Designing a nanobody against a Sphingomonadaceae helix-turn-helix regulator

The target is a helix-turn-helix transcriptional regulator from Sphingomonadaceae, possibly one domain of it: MAGRARQLIARNVRALREARRMTQEDLAGEAEVDRSYISEIENAHFSVSADLVEKLADVFGVEIYEMFHPDTAENAKHASLG

The starting nanobody, numbered sequentially along the chain: EVQLVESGGGLVQAGESLRLSCAASGSIGIIEMMGWYRQPPGKQREGVAAIFKLGLIMYAESVKGRFAISKANAKNTVYLQMNSLRPEDTAVYYCKVTIDRRDYWGQGTQVTVSS

Folding the sequences together gives this model.
Amino acid sequence: MAGRARQLIARNVRALREARRMTQEDLAGEAEVDRSYISEIENAHFSVSADLVEKLADVFGVEIYEMFHPDTAENAKHASLG
Amino acid sequence: EVQLVESGGGLVQAGESLRLSCAASGSIGIIEMMGWYRQPPGKQREGVAAIFKLGLIMYAESVKGRFAISKANAKNTVYLQMNSLRPEDTAVYYCKVTIDRRDYWGQGTQVTVSS
Repeated sequence: MAGRARQLIARNVRALREARRMTQEDLAGEAEVDRSYISEIENAHFSVSADLVEKLADVFGVEIYEMFHPDTAENAKHASLG
Repeated sequence: EVQLVESGGGLVQAGESLRLSCAASGSIGIIEMMGWYRQPPGKQREGVAAIFKLGLIMYAESVKGRFAISKANAKNTVYLQMNSLRPEDTAVYYCKVTIDRRDYWGQGTQVTVSS
């Protein structure tokens, strides 16, 4: 219900991370946050600041708008299929 | 194995305060985070506040400025000070502690705020 943006971010972060074969620890290290912070984001427990979304986009090498895009998770999964 | 002891819930009137506490005991490894979550009647569980090992603190937007999370590392205890309570804060509040990549949940404590 509330938190559609939160849910999109959660799915997109997980999908982008997995497509790059990164563990949550790998992503946390690149973003300079705790692994459990990444876990909370991926489970959609909390909203994420715009600055952090930008940081994650930089880590993944994608545009900021892609972090909010409804197709990003599915596109990332297709790109990772071998 | 890890045990969580929650306390501090109850029935209060709008505008009043409550303080929740949650102490972790047992086979305590490295605590990665401690946090509070709530499930309002008929709704999904949501994050309220969390404090992480590296010092980052997160709050739900709806509680910023009213709630304060803190911890006592020597006691493996997390607190939630809830000020200016509103009827919409009514929920079962759960403590969660993440230790060595595993999540442990408290049994939950009811907080009811009447108008």

All structures and binding changes described here are computational predictions rather than experimental observations.

Trial 1. Incorporating M33R and L56Y is predicted to reduce affinity sharply. In the starting design, binder Met33 in CDR1 packs against target Ser36 and Glu40, while binder Leu56 in CDR2 rests on target Tyr37. The variant has no reliable modelled pose, so its contacts are unknown. Burying a charge or crowding the tyrosine could each be responsible. The starting sequence remains the working design.

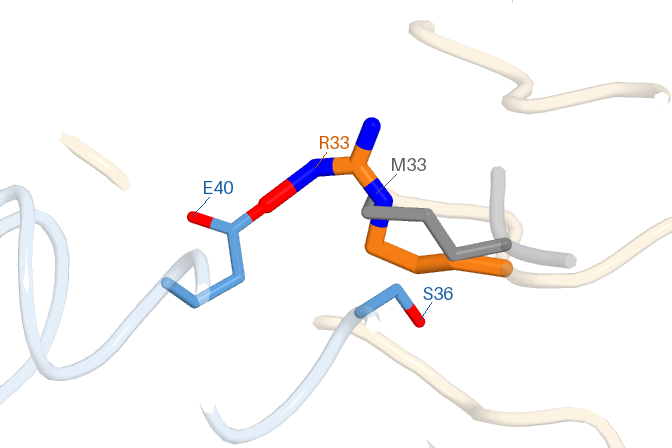
M33R beside target Ser36 and Glu40, with the old side chain in gray, the new one in orange and target residues in blue. The close-ups each come from a single predicted structure, whose polar contacts are dashed; a bond that most other predictions lack is treated as absent in the text.

Trial 2. The M33L and T98I variant's predicted affinity rises above that of the working design. Binder Leu33 keeps methionine's packing on target Ser36 and Glu40. In CDR3, Thr98 only grazes target Arg35, whereas Ile98 also brushes Ser36 and Glu40. Binder Leu54 loses its contact with target Val33. A less flexible side chain at 33 and more nonpolar surface at 98 may give a better fit, though their contributions cannot be separated. Both changes are carried forward.

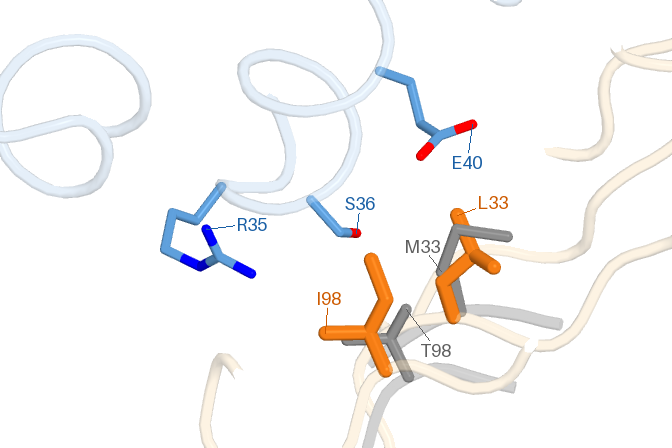
M33L and T98I with target Arg35, Ser36 and Glu40.

Trial 3. For F52Y, the prediction is that binding goes down. Binder Phe52 in CDR2 lies against target Asp34, Ser36, Tyr37 and Glu40, and tyrosine touches the same residues, so the contacts alone do not explain the loss. The added hydroxyl gains no hydrogen bond to the target and may pay a penalty for leaving water. Phe52 stays.

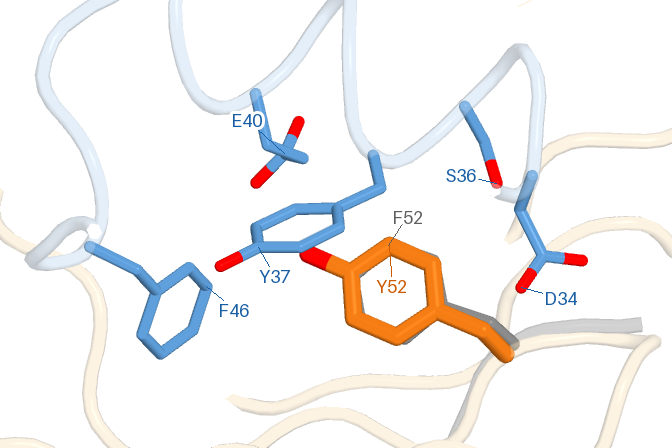
F52Y among target Asp34, Ser36, Tyr37, Glu40 and Phe46.

Trial 4. Incorporating E32W and R101H is expected to weaken binding greatly. In the working design, binder Glu32 in CDR1 forms a salt bridge with target Arg35 and a backbone hydrogen bond to Ser36. Binder Arg101 in CDR3 pairs with target Glu25 and packs on Arg35, despite their like charges. No dependable pose emerges for the variant. Tryptophan and a mostly neutral histidine would give up both salt bridges, which plausibly accounts for the result. Neither change is kept.

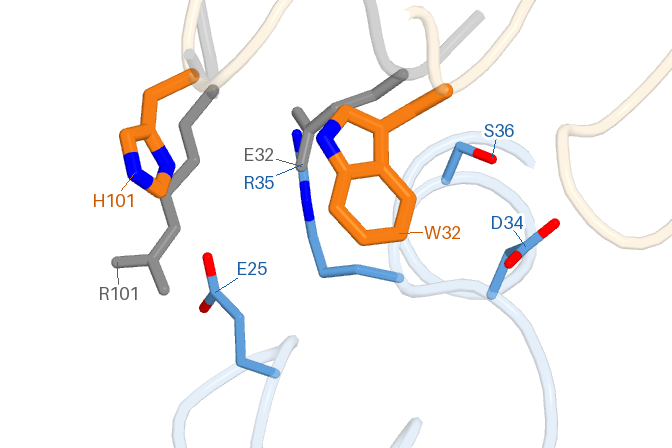
E32W and R101H with target Glu25, Asp34, Arg35 and Ser36.

Trial 5. The E32D and F52L variant's computed affinity sinks below that of the working design. Binder Asp32 preserves both the salt bridge to target Arg35 and the backbone hydrogen bond to Ser36. Binder Leu52 still packs on target Asp34 and Tyr37 but no longer reaches Ser36 or Glu40. Losing the broad aromatic face is the more visible cost, although the shorter acid may also contribute. The working design is unchanged.

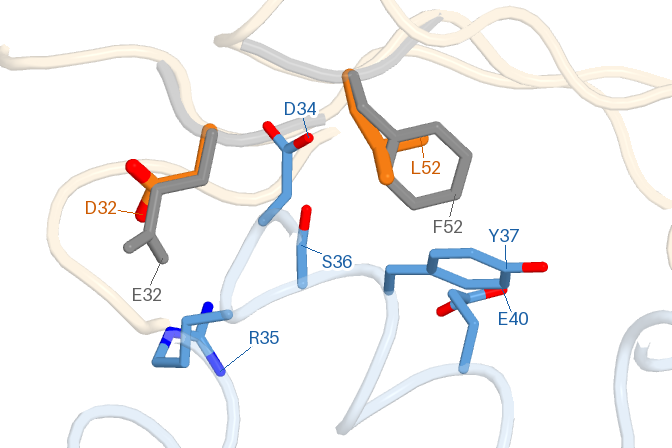
F52L and E32D with target Asp34, Arg35, Ser36, Tyr37 and Glu40.

Trial 6. With A50V and K53H, predicted binding is far down. Binder Ala50 in CDR2 packs on target Phe46, as does the valine that replaces it. Binder Lys53 makes a backbone hydrogen bond to target Asp34, whereas His53 scarcely meets that residue. A branched side chain at 50 may be too bulky beside the ring, or the loop may shift around 53; the trial cannot distinguish these. Both changes are discarded.

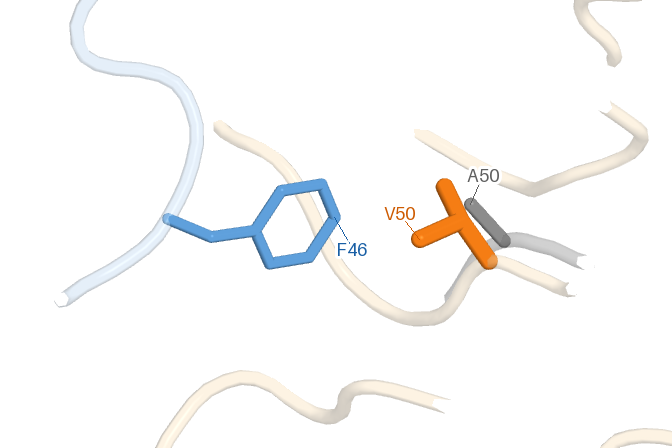
A50V against target Phe46.

Trial 7. Incorporating L33I and I98R is predicted to reduce affinity severely. Binder Leu33 and Ile98 both face target Ser36 and Glu40, with Ile98 also lightly touching Arg35. The variant cannot be placed on the target with confidence. Isoleucine at 33 moves the branch point next to the backbone, and arginine at 98 could bring a long, positive side chain close to target Arg35. Either might disrupt the fit, and neither is retained.

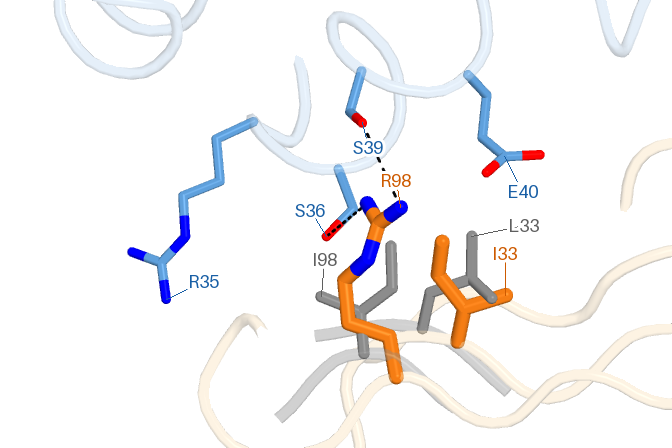
L33I and I98R near target Arg35, Ser36, Ser39 and Glu40.

Trial 8. The I98V and R101Y variant's modelled affinity stays about level with the working design. Binder Val98 keeps only a faint contact with target Arg35, withdrawing from Ser36 and Glu40. Binder Tyr101 replaces the salt bridge to target Glu25 with a hydrogen bond and still packs on Arg35, now without charge repulsion. Binder Glu46 also gains a hydrogen bond to the backbone of target Met1. These gains and losses may cancel, and the working design stands.

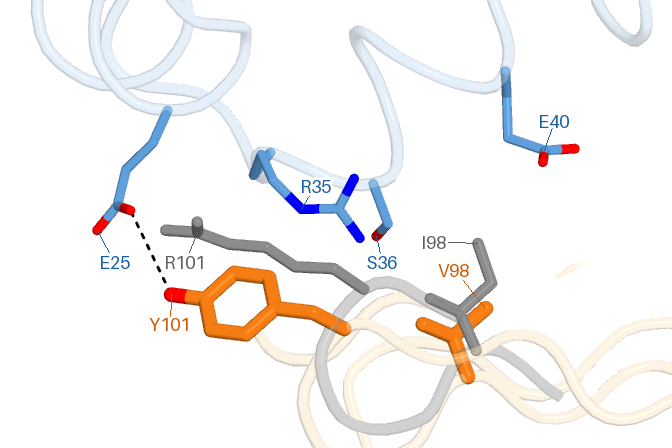
R101Y and I98V with target Glu25, Arg35, Ser36 and Glu40.

Trial 9. The forecast for I98F is that binding is far down. Binder Ile98 makes only glancing contacts with target Arg35, Ser36 and Glu40, which might suggest room for a larger residue. Yet phenylalanine alone is enough to leave the complex without a trustworthy pose. The likely inference is that a rigid ring does not fit here, against either the target or the neighboring binder residues. Ile98 stays.

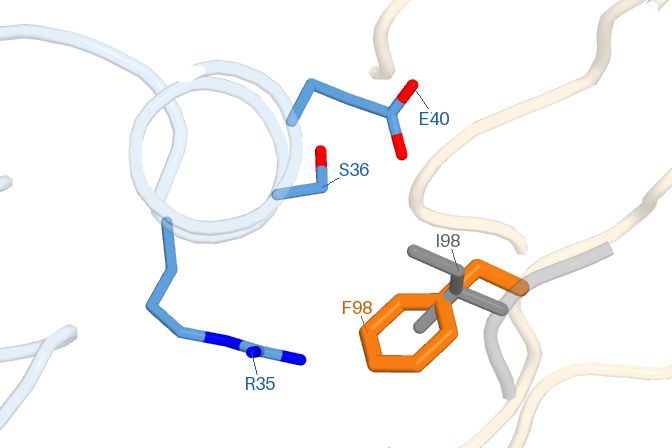
I98F beside target Arg35, Ser36 and Glu40.

Trial 10. Incorporating M58V and R101K is expected to boost affinity. Binder Val58 in CDR2 packs on target Tyr37 and Phe46, as methionine does, but with a more compact side chain. Binder Lys101 keeps the salt bridge to target Glu25, adds packing against it, and still touches Arg35 without the close approach of like charges. Relief of that repulsion is a plausible benefit, although valine may share the credit. Both changes join the working design.

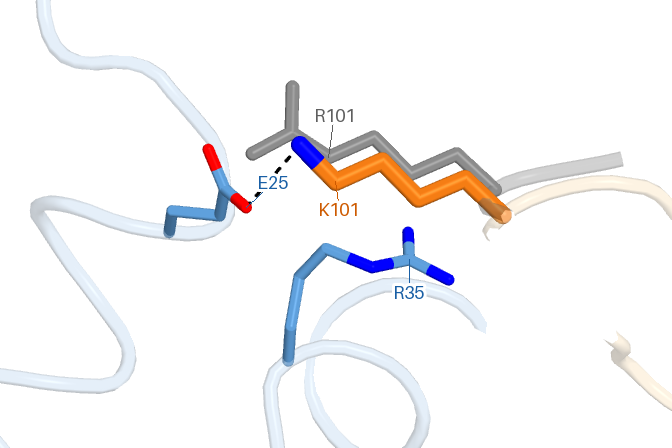
R101K with target Glu25 and Arg35.

Trial 11. The K53P and I98L variant's predicted affinity falls below that of the working design. Binder Pro53 packs on target Asp34 but, having no amide hydrogen, cannot donate a backbone hydrogen bond as Lys53 can. Binder Leu98 exchanges light contact with target Arg35, Ser36 and Glu40 for firmer packing on Ser36 alone, and binder Leu54 regains target Val33. The added packing apparently fails to offset the lost contacts or a constrained loop. Neither change is adopted.

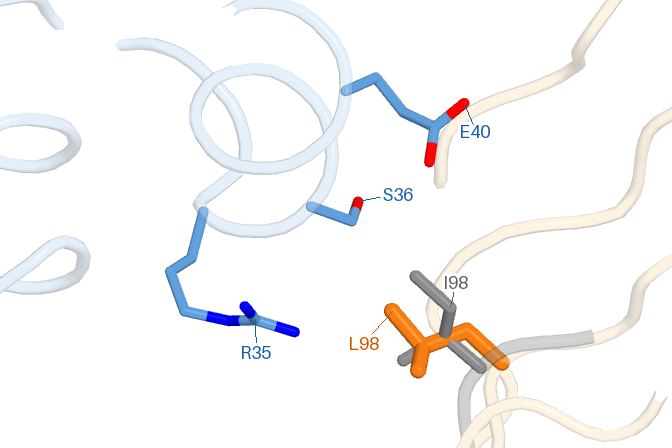
I98L with target Arg35, Ser36 and Glu40.

Trial 12. For A50P and L56I, computed binding is sharply down. Binder Pro50 still packs on target Phe46, binder Ile56 still packs on target Tyr37, and binder Leu54 picks up target Val33. The contacts therefore do not explain the loss. Proline may distort the strand leading into CDR2, and both replacements tried for Ala50 are bulkier, but neither is tested alone. The working design keeps Ala50 and Leu56.

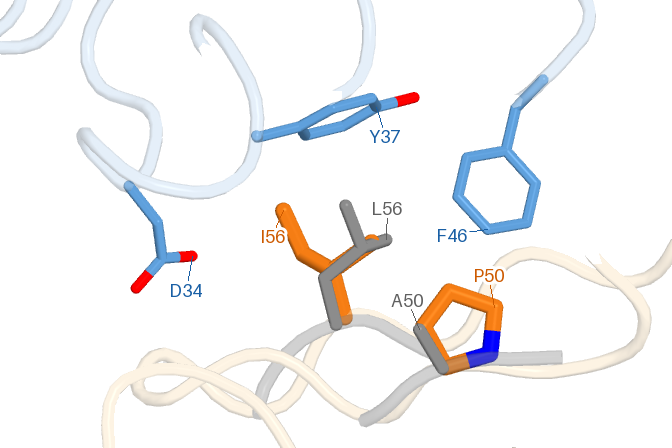
L56I and A50P with target Asp34, Tyr37 and Phe46.

Trial 13. Incorporating L54R and K96Y is predicted to lower affinity greatly. Binder Arg54 retains leucine's packing and backbone hydrogen bond at target Asp34 and adds contact with Val33, but forms no salt bridge. In CDR3, binder Lys96 pairs with target Glu40, which Tyr96 hardly reaches. Binder Tyr37, in the framework, stops packing on Glu40 and gains a hydrogen bond to target His45, while binder Gly47 loses its backbone hydrogen bond to His45. Removing the charge pair may unsettle this whole region. Both changes are dropped.

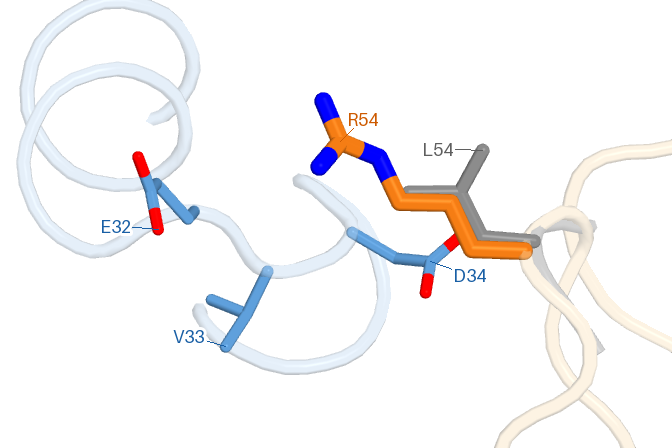
L54R near target Glu32, Val33 and Asp34.

Trial 14. The V58N and I98V variant's expected affinity sinks below that of the working design. Binder Asn58 keeps contact with target Phe46 but loses target Tyr37, and binder Val98 again retreats from target Ser36 and Glu40. A polar amide is probably a poorer partner for aromatic rings than valine is. Although I98V is part of a neutral pair in trial 8, its cost could be masked there, so asparagine cannot take all the blame. Val58 and Ile98 remain.

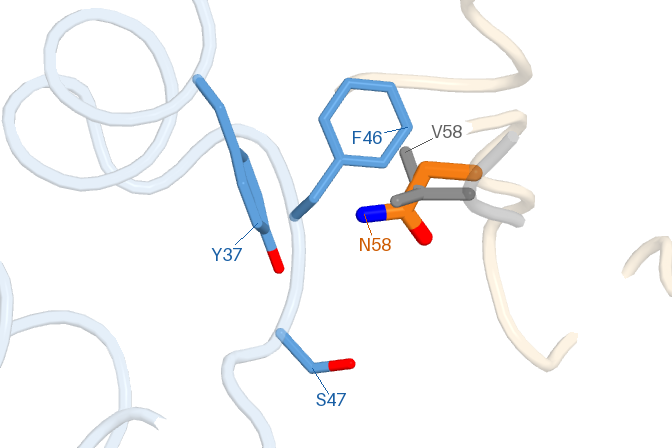
V58N with target Tyr37, Phe46 and Ser47.

Trial 15. With Y59M and K96L, modelled binding is far down. Binder Tyr59 only skims target Phe46, and Met59 has no persistent contact with the target. Binder Leu96 gives up the salt bridge and barely reaches target Glu40. Both uncharged replacements for Lys96 thus accompany large predicted losses, suggesting that Glu40 needs a positive partner, though each comes with a second change. The working design is retained.

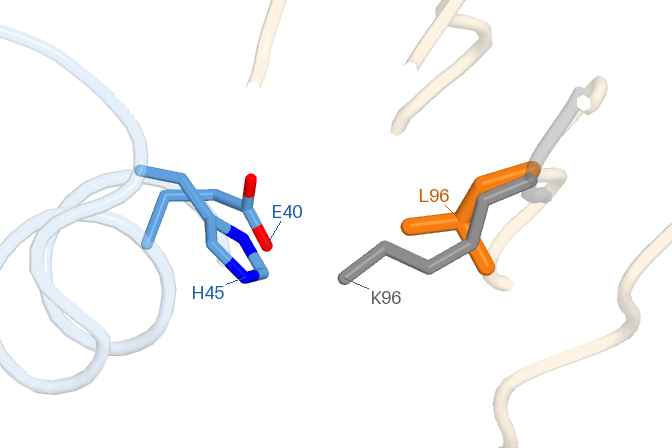
K96L with target Glu40 and His45.

Trial 16. Incorporating E32Y and L54A is expected to reduce affinity substantially. Binder Tyr32 keeps the backbone hydrogen bond to target Ser36 but forfeits the salt bridge with Arg35, and binder Lys101 also stops packing on that arginine. Binder Ala54 keeps its backbone hydrogen bond to target Asp34 while losing leucine's packing. As with tryptophan in trial 4, the missing negative charge at 32 is a likely cause, although it is not isolated. Neither change is carried forward.

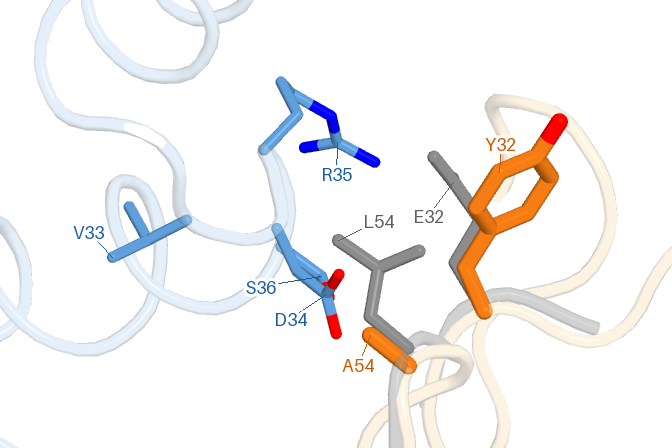
E32Y and L54A with target Val33, Asp34, Arg35 and Ser36.

Trial 17. The L54S variant's predicted affinity rises above that of the working design. Binder Ser54 keeps the backbone hydrogen bond to target Asp34 and replaces leucine's packing with a hydrogen bond from its side chain. The gain comes despite the loss of binder Lys53's backbone hydrogen bond to Asp34. A small hydroxyl appears to suit this acidic loop residue better than a hydrocarbon does, offering a bond that neither Ala54 nor Arg54 makes. L54S is carried forward.

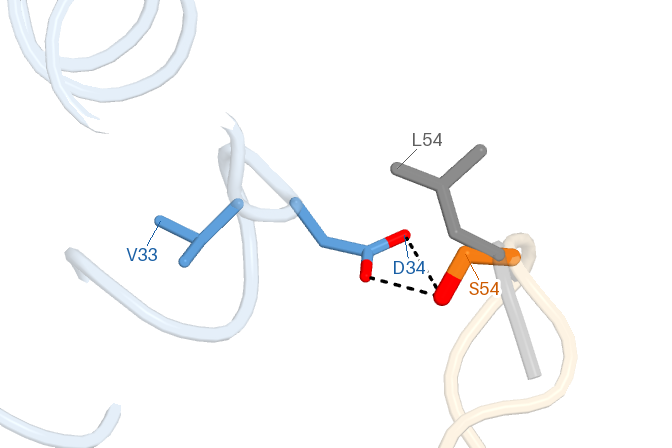
L54S beside target Val33 and Asp34.

The best design overall combines M33L, L54S, M58V, T98I and R101K. It has a confidently modelled interface and is predicted to bind far better than the starting nanobody.

Its sequence is: EVQLVESGGGLVQAGESLRLSCAASGSIGIIELMGWYRQPPGKQREGVAAIFKSGLIVYAESVKGRFAISKANAKNTVYLQMNSLRPEDTAVYYCKVIIDKRDYWGQGTQVTVSS

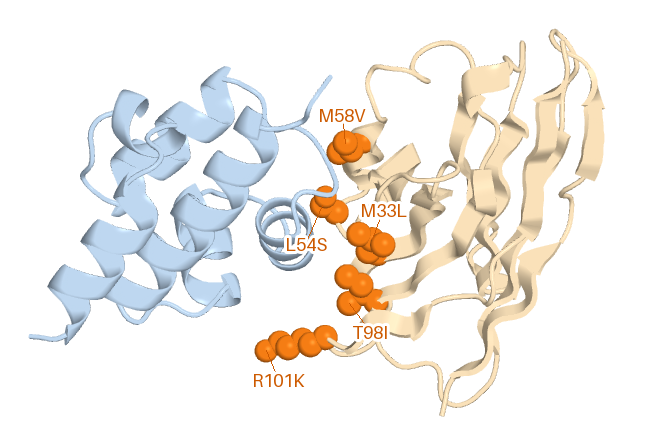
The final complex, with the target in pale blue, the binder in pale orange and the side chains that differ from the start as orange spheres.

The predictions favor a binder that answers three charges on the target's helices. Target Arg35 calls for an acid at binder position 32, and target Glu40 for lysine at 96. Target Glu25 is well served by lysine at 101, which reaches it without bringing its charge close to Arg35. At target Asp34, the preference is for a small hydrogen-bond donor, serine at 54.

Between these polar anchors, the predictions favor closely fitted nonpolar side chains. Binder Phe52 spans target Asp34, Ser36, Tyr37 and Glu40, with Leu33 packing on Ser36 and Glu40 and Ile98 close by. Binder Leu56 covers target Tyr37, while Ala50 and Val58 meet target Phe46. The framework also contributes, although its contact residues are never varied: binder Tyr37 hydrogen-bonds to target Glu40 and packs on His45 and Phe46, and binder Gly47 pairs backbone to backbone with His45.

The clearest things to avoid, each tested alone, are an added hydroxyl on the ring at 52 and a phenylalanine at 98. Paired changes argue more tentatively against removing the charge at 32 or 96, enlarging Ala50, placing arginine at 33 or 98, introducing proline into CDR2, and making position 58 polar.